# Worked variants: an antibody Fv against a DUF2442 domain-containing protein

The target is a DUF2442 domain-containing protein from Novosphingobium, and the sequence shown may be one domain of it. The starting design is an antibody Fv, a VH paired with a VL. The modelling does not settle on how it docks, so no residue of the starting design can be given a trustworthy contact. Structures and outcomes here are all computed, not measured, and experiments could tell a different story.

Residues are numbered sequentially along each chain. Each variant is built on the incumbent, the best design so far, and is compared with it.

Target sequence: MPNLTFTTAVRKRSQDRYAVEFPGQWEATRYRFFIAGEVLEELGDLEPAIDAETALPVFDDQLGTLLPAADFVWSRSDKLQDEYVITSELLQEFKRDNHSLDEKDSPAEDGKQAF

Starting design: VH: QVQLPESGPRLVKPSETLSLTCSVSGESINNQFVLWTWIRQHPGKGLEWIGNINYKGTTNYSPSLKTRLTISIDTSKNQFYLRLNSATAADTAVYYCARMEEIYYVGGGSTYAILVWGQGTTVTVSS VL: DIVMTQSPLSLPVTPGEPASISCRSSQSLLVKSGYNYLDWYLQKPGQSPQLLIYLASIRLSGVPDRFSGSGSGTYFTLKISRVEAEDVGVYYCMQTYQLPPTFGQGTKVEIK

Predicted complex (target, then binder):
């Protein structure tokens, strides 16, 4: 069953908070997701405060963790907000609640032709 | 807002090389989530995927064109290119550059879709 | 190569009436997760194509809700519940299940 989708090609360092932001969509509704800068510092083993040139590569390298965490936060919400922030606390909560191996549905192997 | 103007000669003689440039504006071409793509549309016919290139220069080519086809990228100029050798009348078409971007879905998989197209440029191969 | 076959190839419509376009693939586009790698594009007269629907049924943000996609495996349908004048153009399905990605022949929707 289709759920939330993310378009990470348009991710950017946020203008109004210390975060990387990226859009998600459920049905016809768009949502703004933010990865707090503290999360990126922890995942990248970096000193605060990181700029766009540093933050975006960490975000890009960590999608396998960050997108499932964003889905976890959104799925538990009442979906009344259009913005969701993934903090260190929420990431840790996600990790505690998701002890099973990171098994993801395999994309069709043939979808890789669009690389 | 991202734009993808195509440029290059509109008339190509048979046996010569068809060469086009896509100039990417509004975004850095150095984006790992994007496949920079060439698509063409023959007169009175539908769309045909030609090939794509990623930010590192890795390519995929249409099997029917592969022996004549080169796609390249220049990140310093924010451009990617199409070269099709040994042109024939069958290569007459409208050529589009396209931004094929990755869309992730629940379960950790992804697909690609074309959210941005260039305006297209007509190339005629004729003596 | 996966062959994509559209029907009909020409579809004259009266404004306000529904329209339906089908797309068949020569092999299944369904992955284990239950998604189908099938997109729908519209090329309005004099314009470049634009994405309407991806993964067979997901409407791109900003696309009117009169457009809907359905189907699975080898058979897919795009429906327009009430055709408007701005909906005229050529509709294409496209598979991204495997290389090379391939398009259907197009369905020309026009006002009769």
């Amino acid at each position: 069953m289709p759920n939330l989708t993310f378009t990470t090609a348009v991710r950017k360092r946020s203008q109004d908070r210390y975060a990387v932001e990226f859009p998600g969509q459920w049905e016809a509704t768009r949502y703004r997701f933010f990865i707090a800068g503290e999360v990126l510092e922890e995942l990248g083993d970096l000193e605060p405060a990181i700029d766009a040139e540093t933050a975006l590569p960490v975000f890009d390298d960590q999608l396998g963790t960050l997108l499932p965490a964003a889905d976890f936060v959104w799925s538990r919400s009442d979906k009344l907000q259009d913005e969701y922030v993934i903090t260190s606390e929420l990431l840790q909560e996600f990790k505690r609640d998701n002890h099973s191996l990171d098994e993801k549905d395999s994309p069709a192997e043939d979808g890789k032709q669009a690389f | 807002q991202v734009q993808l103007p195509e440029s290059g000669p509109r008339l190509v003689k048979p046996s010569e090389t068809l060469s086009l440039t896509c100039s990417v504006s509004g975004e850095s071409i150095n984006n790992q989530f994007v496949l920079w793509t060439w698509i063409r549309q023959h007169p009175g016919k539908g769309l045909e995927w030609i090939g794509n290139i990623n930010y590192k220069g890795t390519t995929n080519y249409s099997p029917s064109l592969k022996t004549r086809l080169t796609i390249s990228i220049d990140t310093s100029k924010n451009q990617f290119y199409l070269r099709l050798n040994s042109a024939t009348a069958a290569d007459t078409a409208v050529y589009y550059c396209a931004r094929m971007e990755e869309i992730y879905y629940v379960g950790g998989g992804s697909t690609y879709a074309i959210l941005v197209w260039g305006q297209g440029t007509t190339v005629t191969v004729s003596s | 190569d996966i062959v994509m076959t559209q029907s009909p190839l020409s579809l004259p419509v009266t404004p306000g009436e529904p329209a339906s376009i089908s797309c068949r693939s020569s092999q299944s586009l369904l992955v284990k997760s239950g998604y189908n790698y099938l997109d729908w594009y519209l090329q309005k007269p004099g314009q470049s194509p634009q994405l309407l629907i991806y993964l067979a049924s997901i409407r791109l943000s900003g696309v009117p809700d009169r457009f809907s996609g359905s189907g699975s495996g080898t058979y897919f349908t795009l429906k327009i519940s009430r055709v408007e004048a701005e909906d005229v153009g050529v509709y294409y399905c496209m598979q991204t299940y495997q290389l090379p990605p391939t398009f259907g022949q197009g369905t020309k929707v026009e006002i009769k």

## VH E101Y/V106I

Both mutations fall in CDR-H3. E101Y replaces a negatively charged side chain with a large aromatic one, and V106I lengthens an aliphatic side chain slightly. Neither old residue has a reliable contact to report. Does the pair help the starting design?

Result: The modelled interface deteriorates, and the starting design stays the incumbent. The variant's docking is as unsettled as its parent's, so there are no contacts to explain the loss, and the two mutations cannot be told apart.

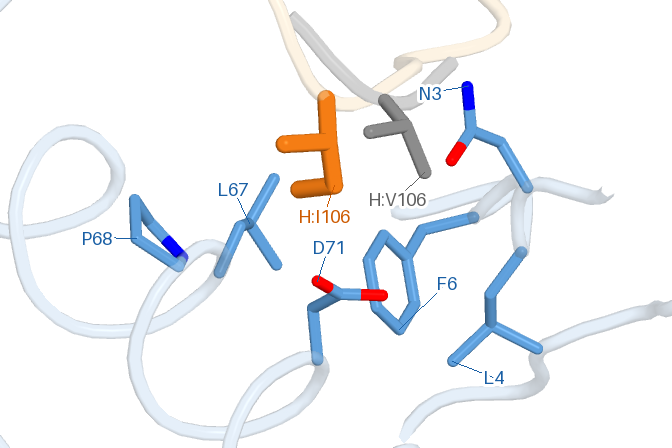
Close-up of VH V106I, with the old side chain gray, the new one orange, and target residues N3, L4, F6, L67, P68 and D71 blue. These views use one predicted model apiece and draw its polar contacts as dashes; the discussion ignores those that don't recur across predictions.

## VH L35I/G107M, VL L99F

Three loops change at once. In CDR-H1, L35I exchanges one branched aliphatic side chain for another. In CDR-H3, G107M puts a long, flexible side chain where there was none. In CDR-L3, L99F turns an aliphatic residue into an aromatic one. The contacts of all three old residues are unknown. What does adding this hydrophobic bulk do?

Result: This is a predicted loss, and the incumbent is unchanged. No dependable contacts appear for the new residues either. Losing glycine's flexibility at position 107 could matter, but that is only an inference, and any of the three mutations may be responsible.

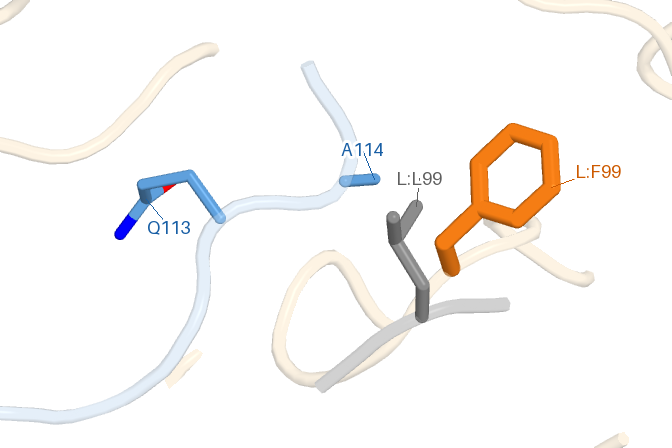
Close-up of VL L99F beside target residues Q113 and A114.

## VL T96H

This variant carries one mutation, in CDR-L3. T96 is small and polar, while histidine is larger, with a ring that can be neutral or positively charged. What T96 touches is not established. Does the exchange matter?

Result: The prediction hardly moves. The variant ranks about level with the incumbent and is not carried forward. With docking still unresolved, the model gives no structural reason to prefer either side chain.

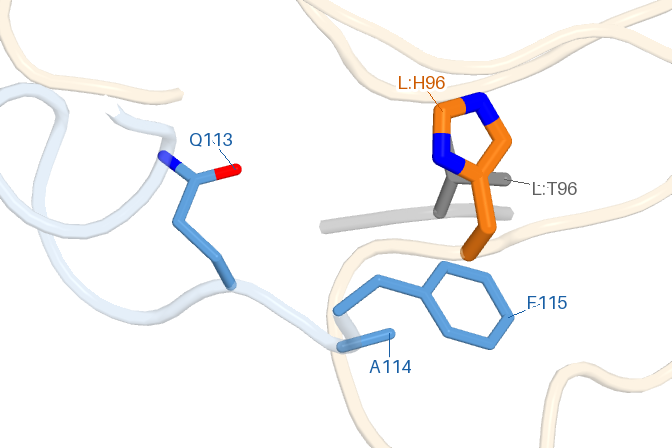
Close-up of VL T96H beside target residues Q113, A114 and F115.

## VH V34T/G107L, VL L99Q

In CDR-H1, V34T keeps roughly the same size but adds a hydroxyl. In CDR-H3, G107L gives the glycine position a bulky aliphatic side chain. In CDR-L3, L99Q replaces a hydrophobic residue with a polar one. No old contact can be cited for any of them. How does the combination fare?

Result: The modelled interface gets worse, so the incumbent stands. Two variants have now placed a large side chain at VH 107 and changed VL L99, and both lose. Because those changes came together each time, the pattern raises suspicion about both positions without proving either.

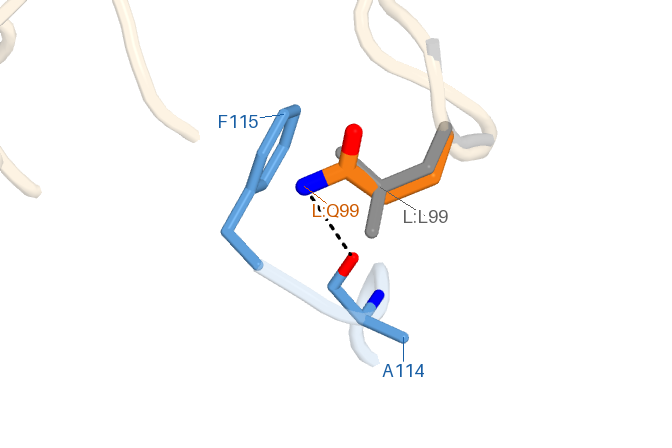
Close-up of VL L99Q, with the old binder laid onto the new pose, beside target residues A114 and F115.

## VH Y112W, VL Y37H

Y112W, in CDR-H3, trades one aromatic side chain for a larger one. Y37H, in CDR-L1, trades a phenol ring for a smaller imidazole. The partners of both tyrosines are unclear. Is there a gain from reshaping these two rings?

Result: There is no real change in the prediction, and the incumbent is kept. Both mutations may be neutral, or a benefit from one may offset a cost from the other; the model offers no contacts to decide between these.

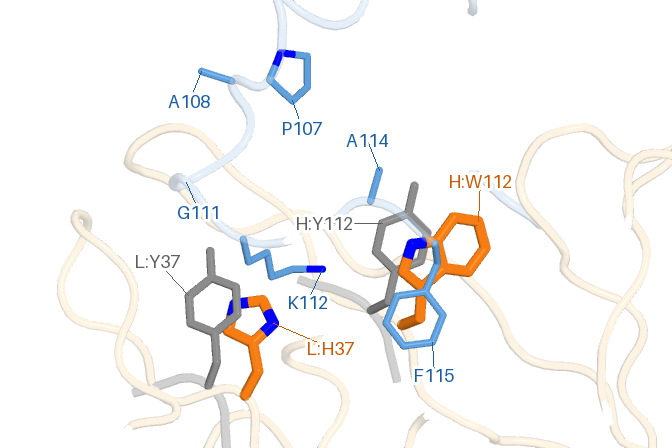
Close-up of VH Y112W and VL Y37H beside target residues P107, A108, G111, K112, A114 and F115.

## VH V34P/G109D

V34P introduces a rigid proline into CDR-H1, and G109D introduces a negative charge into CDR-H3. The old valine and glycine have no contacts that can be relied on. Does the interface tolerate both?

Result: The variant comes out about even with the incumbent and is set aside. The docking remains undecided, so this says little about whether either position faces the target.

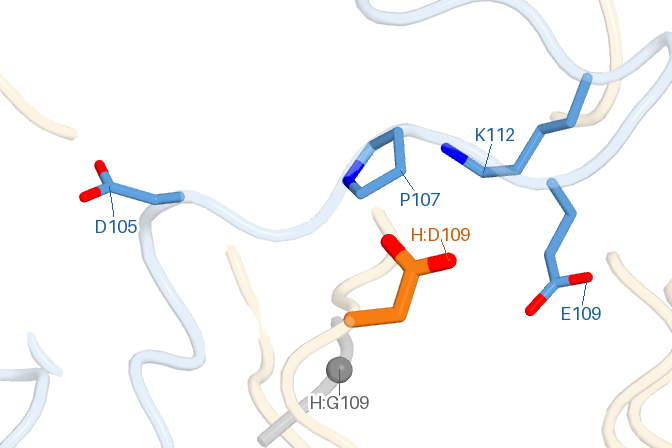
Close-up of VH G109D beside target residues D105, P107, E109 and K112.

## VL S61L

This is a single mutation in CDR-L2. Serine is small and polar, leucine larger and hydrophobic. S61 has no dependable contact in the starting design. What does the extra aliphatic surface do?

Result: The modelled interface improves, and S61L is carried into the new incumbent. L61 now lies against Q25, A28, T29 and R30 of the target. The likely reason is size and hydrophobicity: leucine can cover A28 and the carbon-rich parts of its neighbors in a way serine cannot. As the only mutation, it earns the credit alone.

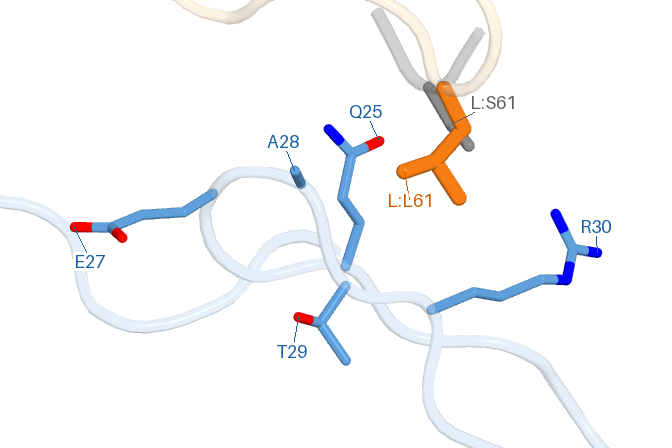
Close-up of VL S61L beside target residues Q25, E27, A28, T29 and R30.

## VH Y104F/Y112W, VL Y37H

The pair Y112W and Y37H returns on the new incumbent, joined by Y104F in CDR-H3. Y104 packs against the target's T8, L63 and L67 and shares a backbone-to-backbone hydrogen bond with F6. Y112 lies against the target's F115, and Y37 against its K112. What happens when Y104 loses its hydroxyl alongside the other two changes?

Result: A predicted gain, and all three mutations are carried forward. Each new residue keeps its predecessor's contacts, while the backbone of VL T96 gains a hydrogen bond to the target's K112. Phenylalanine plausibly suits the greasy surface of L63 and L67, since it gives up a polar group without giving up the ring. The other two changes made no difference on the starting design, which points toward Y104F, but the background has changed too, so the credit is not settled.

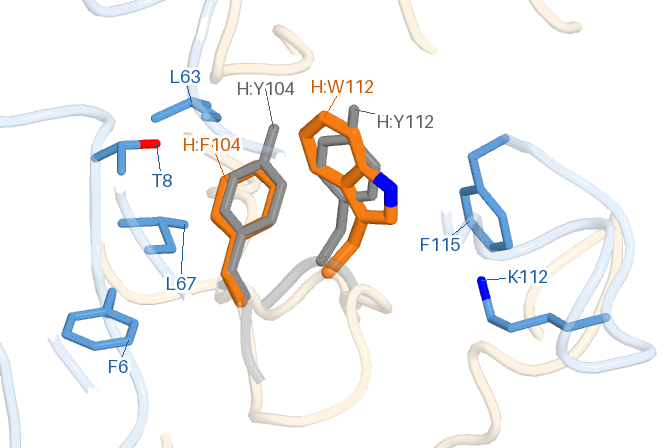
Close-up of VH Y104F and Y112W beside target residues F6, T8, L63, L67, K112 and F115.

## VH W36D/E101Y/V106I

E101Y and V106I also return, now with W36D in CDR-H1, which swaps a large aromatic residue for a small acidic one. W36 has no lasting contact with the target. E101 rests against the target's A9, and V106 against its D71. Does the pair behave differently here?

Result: The modelled interface improves, and the three mutations join the incumbent. Y101 still meets A9, I106 still meets D71, and D36 touches nothing steadily. VH N31 gains packing on A9, but three contacts disappear: VH Q32 with D60, VH I103 with T7, and a backbone-to-backbone hydrogen bond between VL K32 and D110. On balance, the contacts do not explain the gain. E101Y and V106I lost on the starting design, so either W36D or the altered background may make the difference.

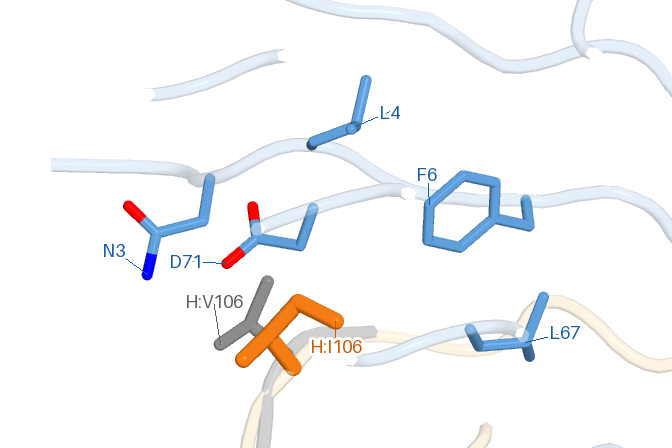
Close-up of VH V106I beside target residues N3, L4, F6, L67 and D71.

## VH L115A

This single mutation sits near the end of CDR-H3. L115 makes only marginal contact with the target's T7, and alanine cuts the side chain back to a methyl group. Is the lost bulk missed?

Result: The prediction favors the smaller residue, and L115A is carried forward. A115 has no steady contact with the target. Elsewhere, VH Y101 gains packing on V10, while VH N31 loses its contact with A9. Leucine had little to lose here, which may explain why trimming it is tolerated; why it actually helps is not clear from the contacts.

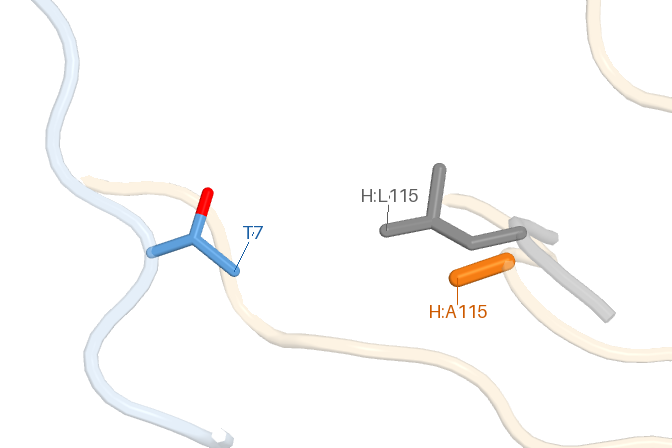
Close-up of VH L115A beside target residue T7.

## VH F33T

F33, in CDR-H1, packs against five target residues: T8, A9, R11, D60 and L63. F33T replaces its ring with a small, polar side chain. Can hydrogen bonding stand in for that broad contact?

Result: A predicted loss; F33 stays. T33 hydrogen-bonds to T8 and to the backbone of A9, and nearby VH Q32 gains a hydrogen bond to D61 while VH V34 packs against A9. On the light chain, V31 lets go of K112 and K32 of D110. The likely reason is that threonine is too small to replace the ring's packing, and its new polar contacts do not make up the difference.

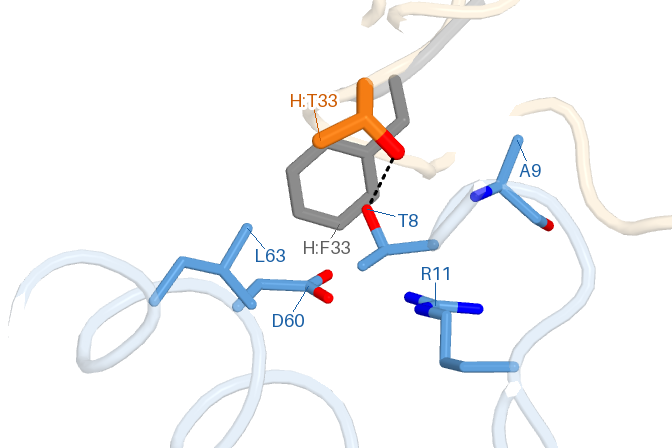
Close-up of VH F33T beside target residues T8, A9, R11, D60 and L63.

## VH F33W, VL Y35K/Y54H

F33W enlarges the same aromatic residue that touches T8, A9, R11, D60 and L63. In CDR-L1, Y35 hydrogen-bonds to the target's N3, and Y35K makes it a flexible positive charge. In the VL framework, Y54 hydrogen-bonds to the target's T5 and Q25, and Y54H gives it a smaller ring. What is the combined effect?

Result: The modelled interface deteriorates badly, and none of the three is kept. W33 holds every packing contact of F33 and adds a hydrogen bond to D60. K35 and H54, however, have no steady contact. VL V31 also loses K112, and Q25 loses both the packing of VL L61 and a hydrogen bond from the backbone of VL R59; VH Y105 packing on T5 is the one gain. The likely cause is the loss of polar contacts on the light-chain side, though the tryptophan cannot be cleared of blame.

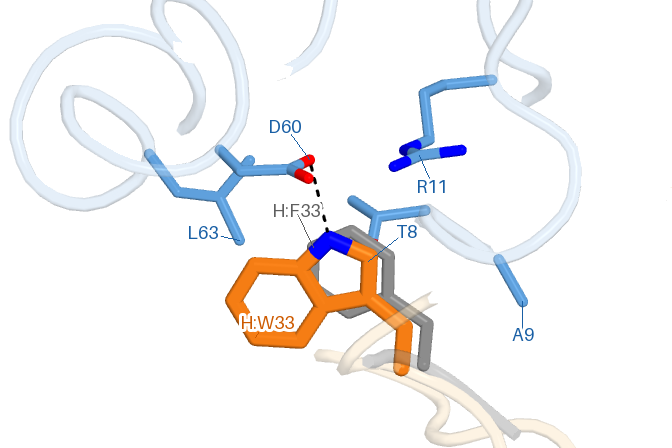
Close-up of VH F33W beside target residues T8, A9, R11, D60 and L63.

## VL Y35M/I58P/P101K

Y35M replaces the tyrosine that hydrogen-bonds to N3 with a flexible hydrophobic residue. I58P, in CDR-L2, makes a rigid proline of an isoleucine that only grazes the target's T5 and Q25. P101K, in CDR-L3, puts a long positive charge where proline packs against the target's F115. How does the light chain cope?

Result: The variant ranks below the incumbent and is dropped. M35 packs against N3, P58 has no lasting contact, and K101 hydrogen-bonds to the backbone of F115. VH N54 and T58 now pack on F115, and the side chain of VH N60 hydrogen-bonds to its backbone, yet VL V31 loses K112 and VL L61 loses A28. Exchanging proline's hydrophobic contact with an aromatic residue for a charged side chain may be costly, but the three mutations are not separated.

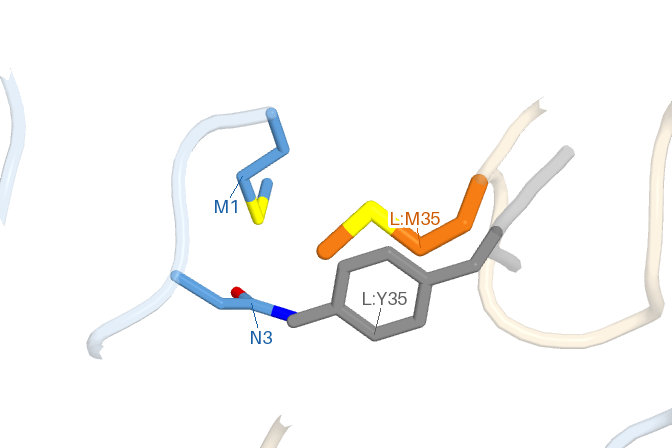
Close-up of VL Y35M beside target residues M1 and N3.

## VH F33Y, VL Y35L

F33Y keeps the ring that packs on T8, A9, R11, D60 and L63 and adds a hydroxyl. Y35L gives up the tyrosine that hydrogen-bonds to N3 for a compact aliphatic residue. Does this pairing pay?

Result: The modelled interface improves, and both mutations enter the incumbent. Y33 retains all five packing contacts and adds a hydrogen bond to D60. L35 packs against N3, and VL Y54 now packs on T5, although V31 loses K112 and K32 loses D110. A plausible reason is that tyrosine offers D60 a polar partner while keeping its aromatic surface. How much Y35L contributes is unknown.

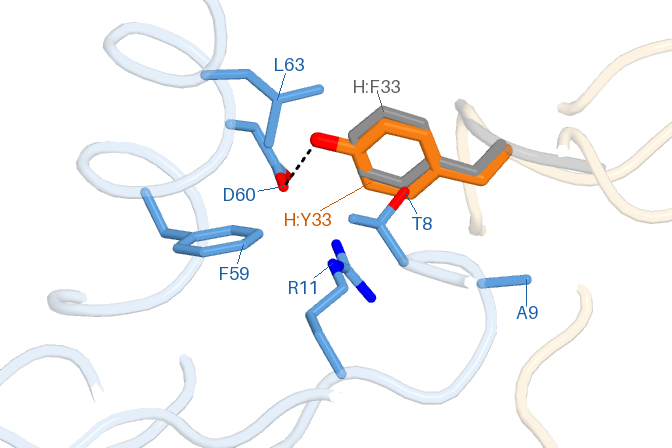
Close-up of VH F33Y beside target residues T8, A9, R11, F59, D60 and L63.

## VH Y33G, VL Y97F

Y33G removes the whole side chain that packs on T8, A9, R11, D60 and L63 and hydrogen-bonds to D60. Y97F, in CDR-L3, strips the hydroxyl from a tyrosine with no steady contact. Can the rest of the interface compensate?

Result: A predicted loss, and Y33 and Y97 are retained. G33 only grazes A9. F97 does find G111 and K112 and a backbone-to-backbone hydrogen bond with Q113, and VH N31, VH Q32 and VL V31 pick up contacts with A9, the D60 backbone and E109. Against that, VH M100 loses F115, VL L35 loses N3 and VL Y54 loses T5. Glycine has no side chain with which to replace the tyrosine's contacts, which probably outweighs the gains.

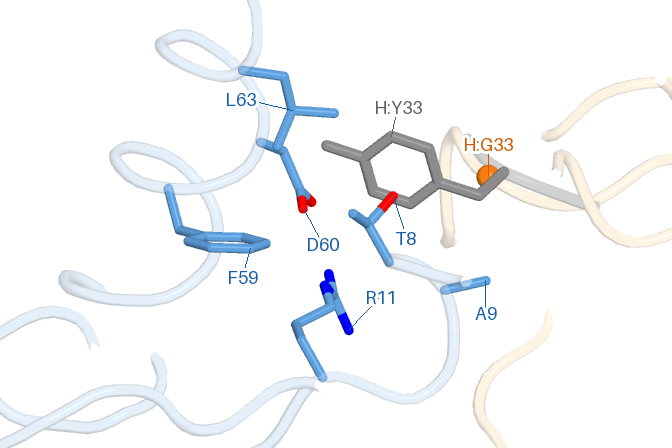
Close-up of VH Y33G beside target residues T8, A9, R11, F59, D60 and L63.

## The best design

The overall best is the incumbent carrying VH F33Y/W36D/E101Y/Y104F/V106I/Y112W/L115A and VL Y35L/Y37H/S61L. It is predicted to be far better than the starting design, and the model now places it on the target with confidence.

Best design: VH: QVQLPESGPRLVKPSETLSLTCSVSGESINNQYVLDTWIRQHPGKGLEWIGNINYKGTTNYSPSLKTRLTISIDTSKNQFYLRLNSATAADTAVYYCARMYEIFYIGGGSTWAIAVWGQGTTVTVSS VL: DIVMTQSPLSLPVTPGEPASISCRSSQSLLVKSGLNHLDWYLQKPGQSPQLLIYLASIRLLGVPDRFSGSGSGTYFTLKISRVEAEDVGVYYCMQTYQLPPTFGQGTKVEIK

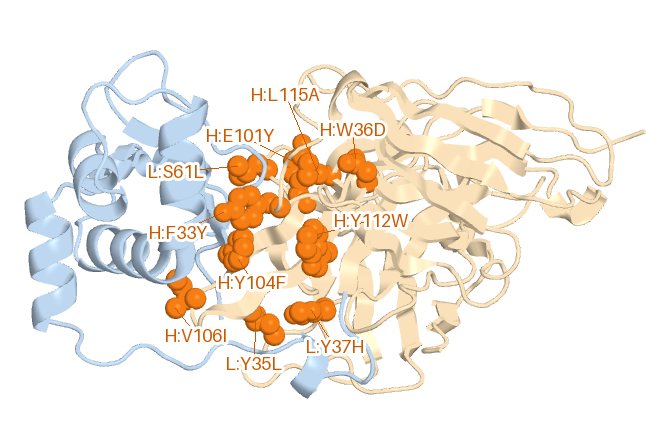
The whole complex, target pale blue and binder pale orange, with the side chains that differ from the starting design as orange spheres.

## What this target wants from a binder

The predictions favor an aromatic residue at VH 33, set against the target's T8, A9, R11, D60 and L63. Tyrosine, which also hydrogen-bonds to D60, is in the best design. Threonine alone is worse, and glycine is worse in company; tryptophan's standing is unresolved.

In CDR-H3, they favor phenylalanine at 104 against T8, L63 and L67, with Y101 against T7, A9 and V10. The target's F115 gathers hydrophobic neighbors, namely VH L35, M100 and W112 with VL L99 and P101. Changes at VL L99 and P101 appear only in losing combinations, so keeping both is the cautious choice. The same caution applies to large side chains at VH G107.

On the light chain, leucine at 61 is the clearest single gain, covering Q25, A28 and R30. Y54 is worth keeping for its contacts with T5 and Q25. At VL 35, leucine is in the best design, while lysine and methionine appear only in losing company.

What to avoid, as far as these predictions go, is shrinking VH 33 or giving up light-chain contacts near N3, T5 and Q25. Context matters as well: VH E101Y/V106I loses on the starting design but belongs to a winning combination later, so a mutation's value depends on the design that carries it.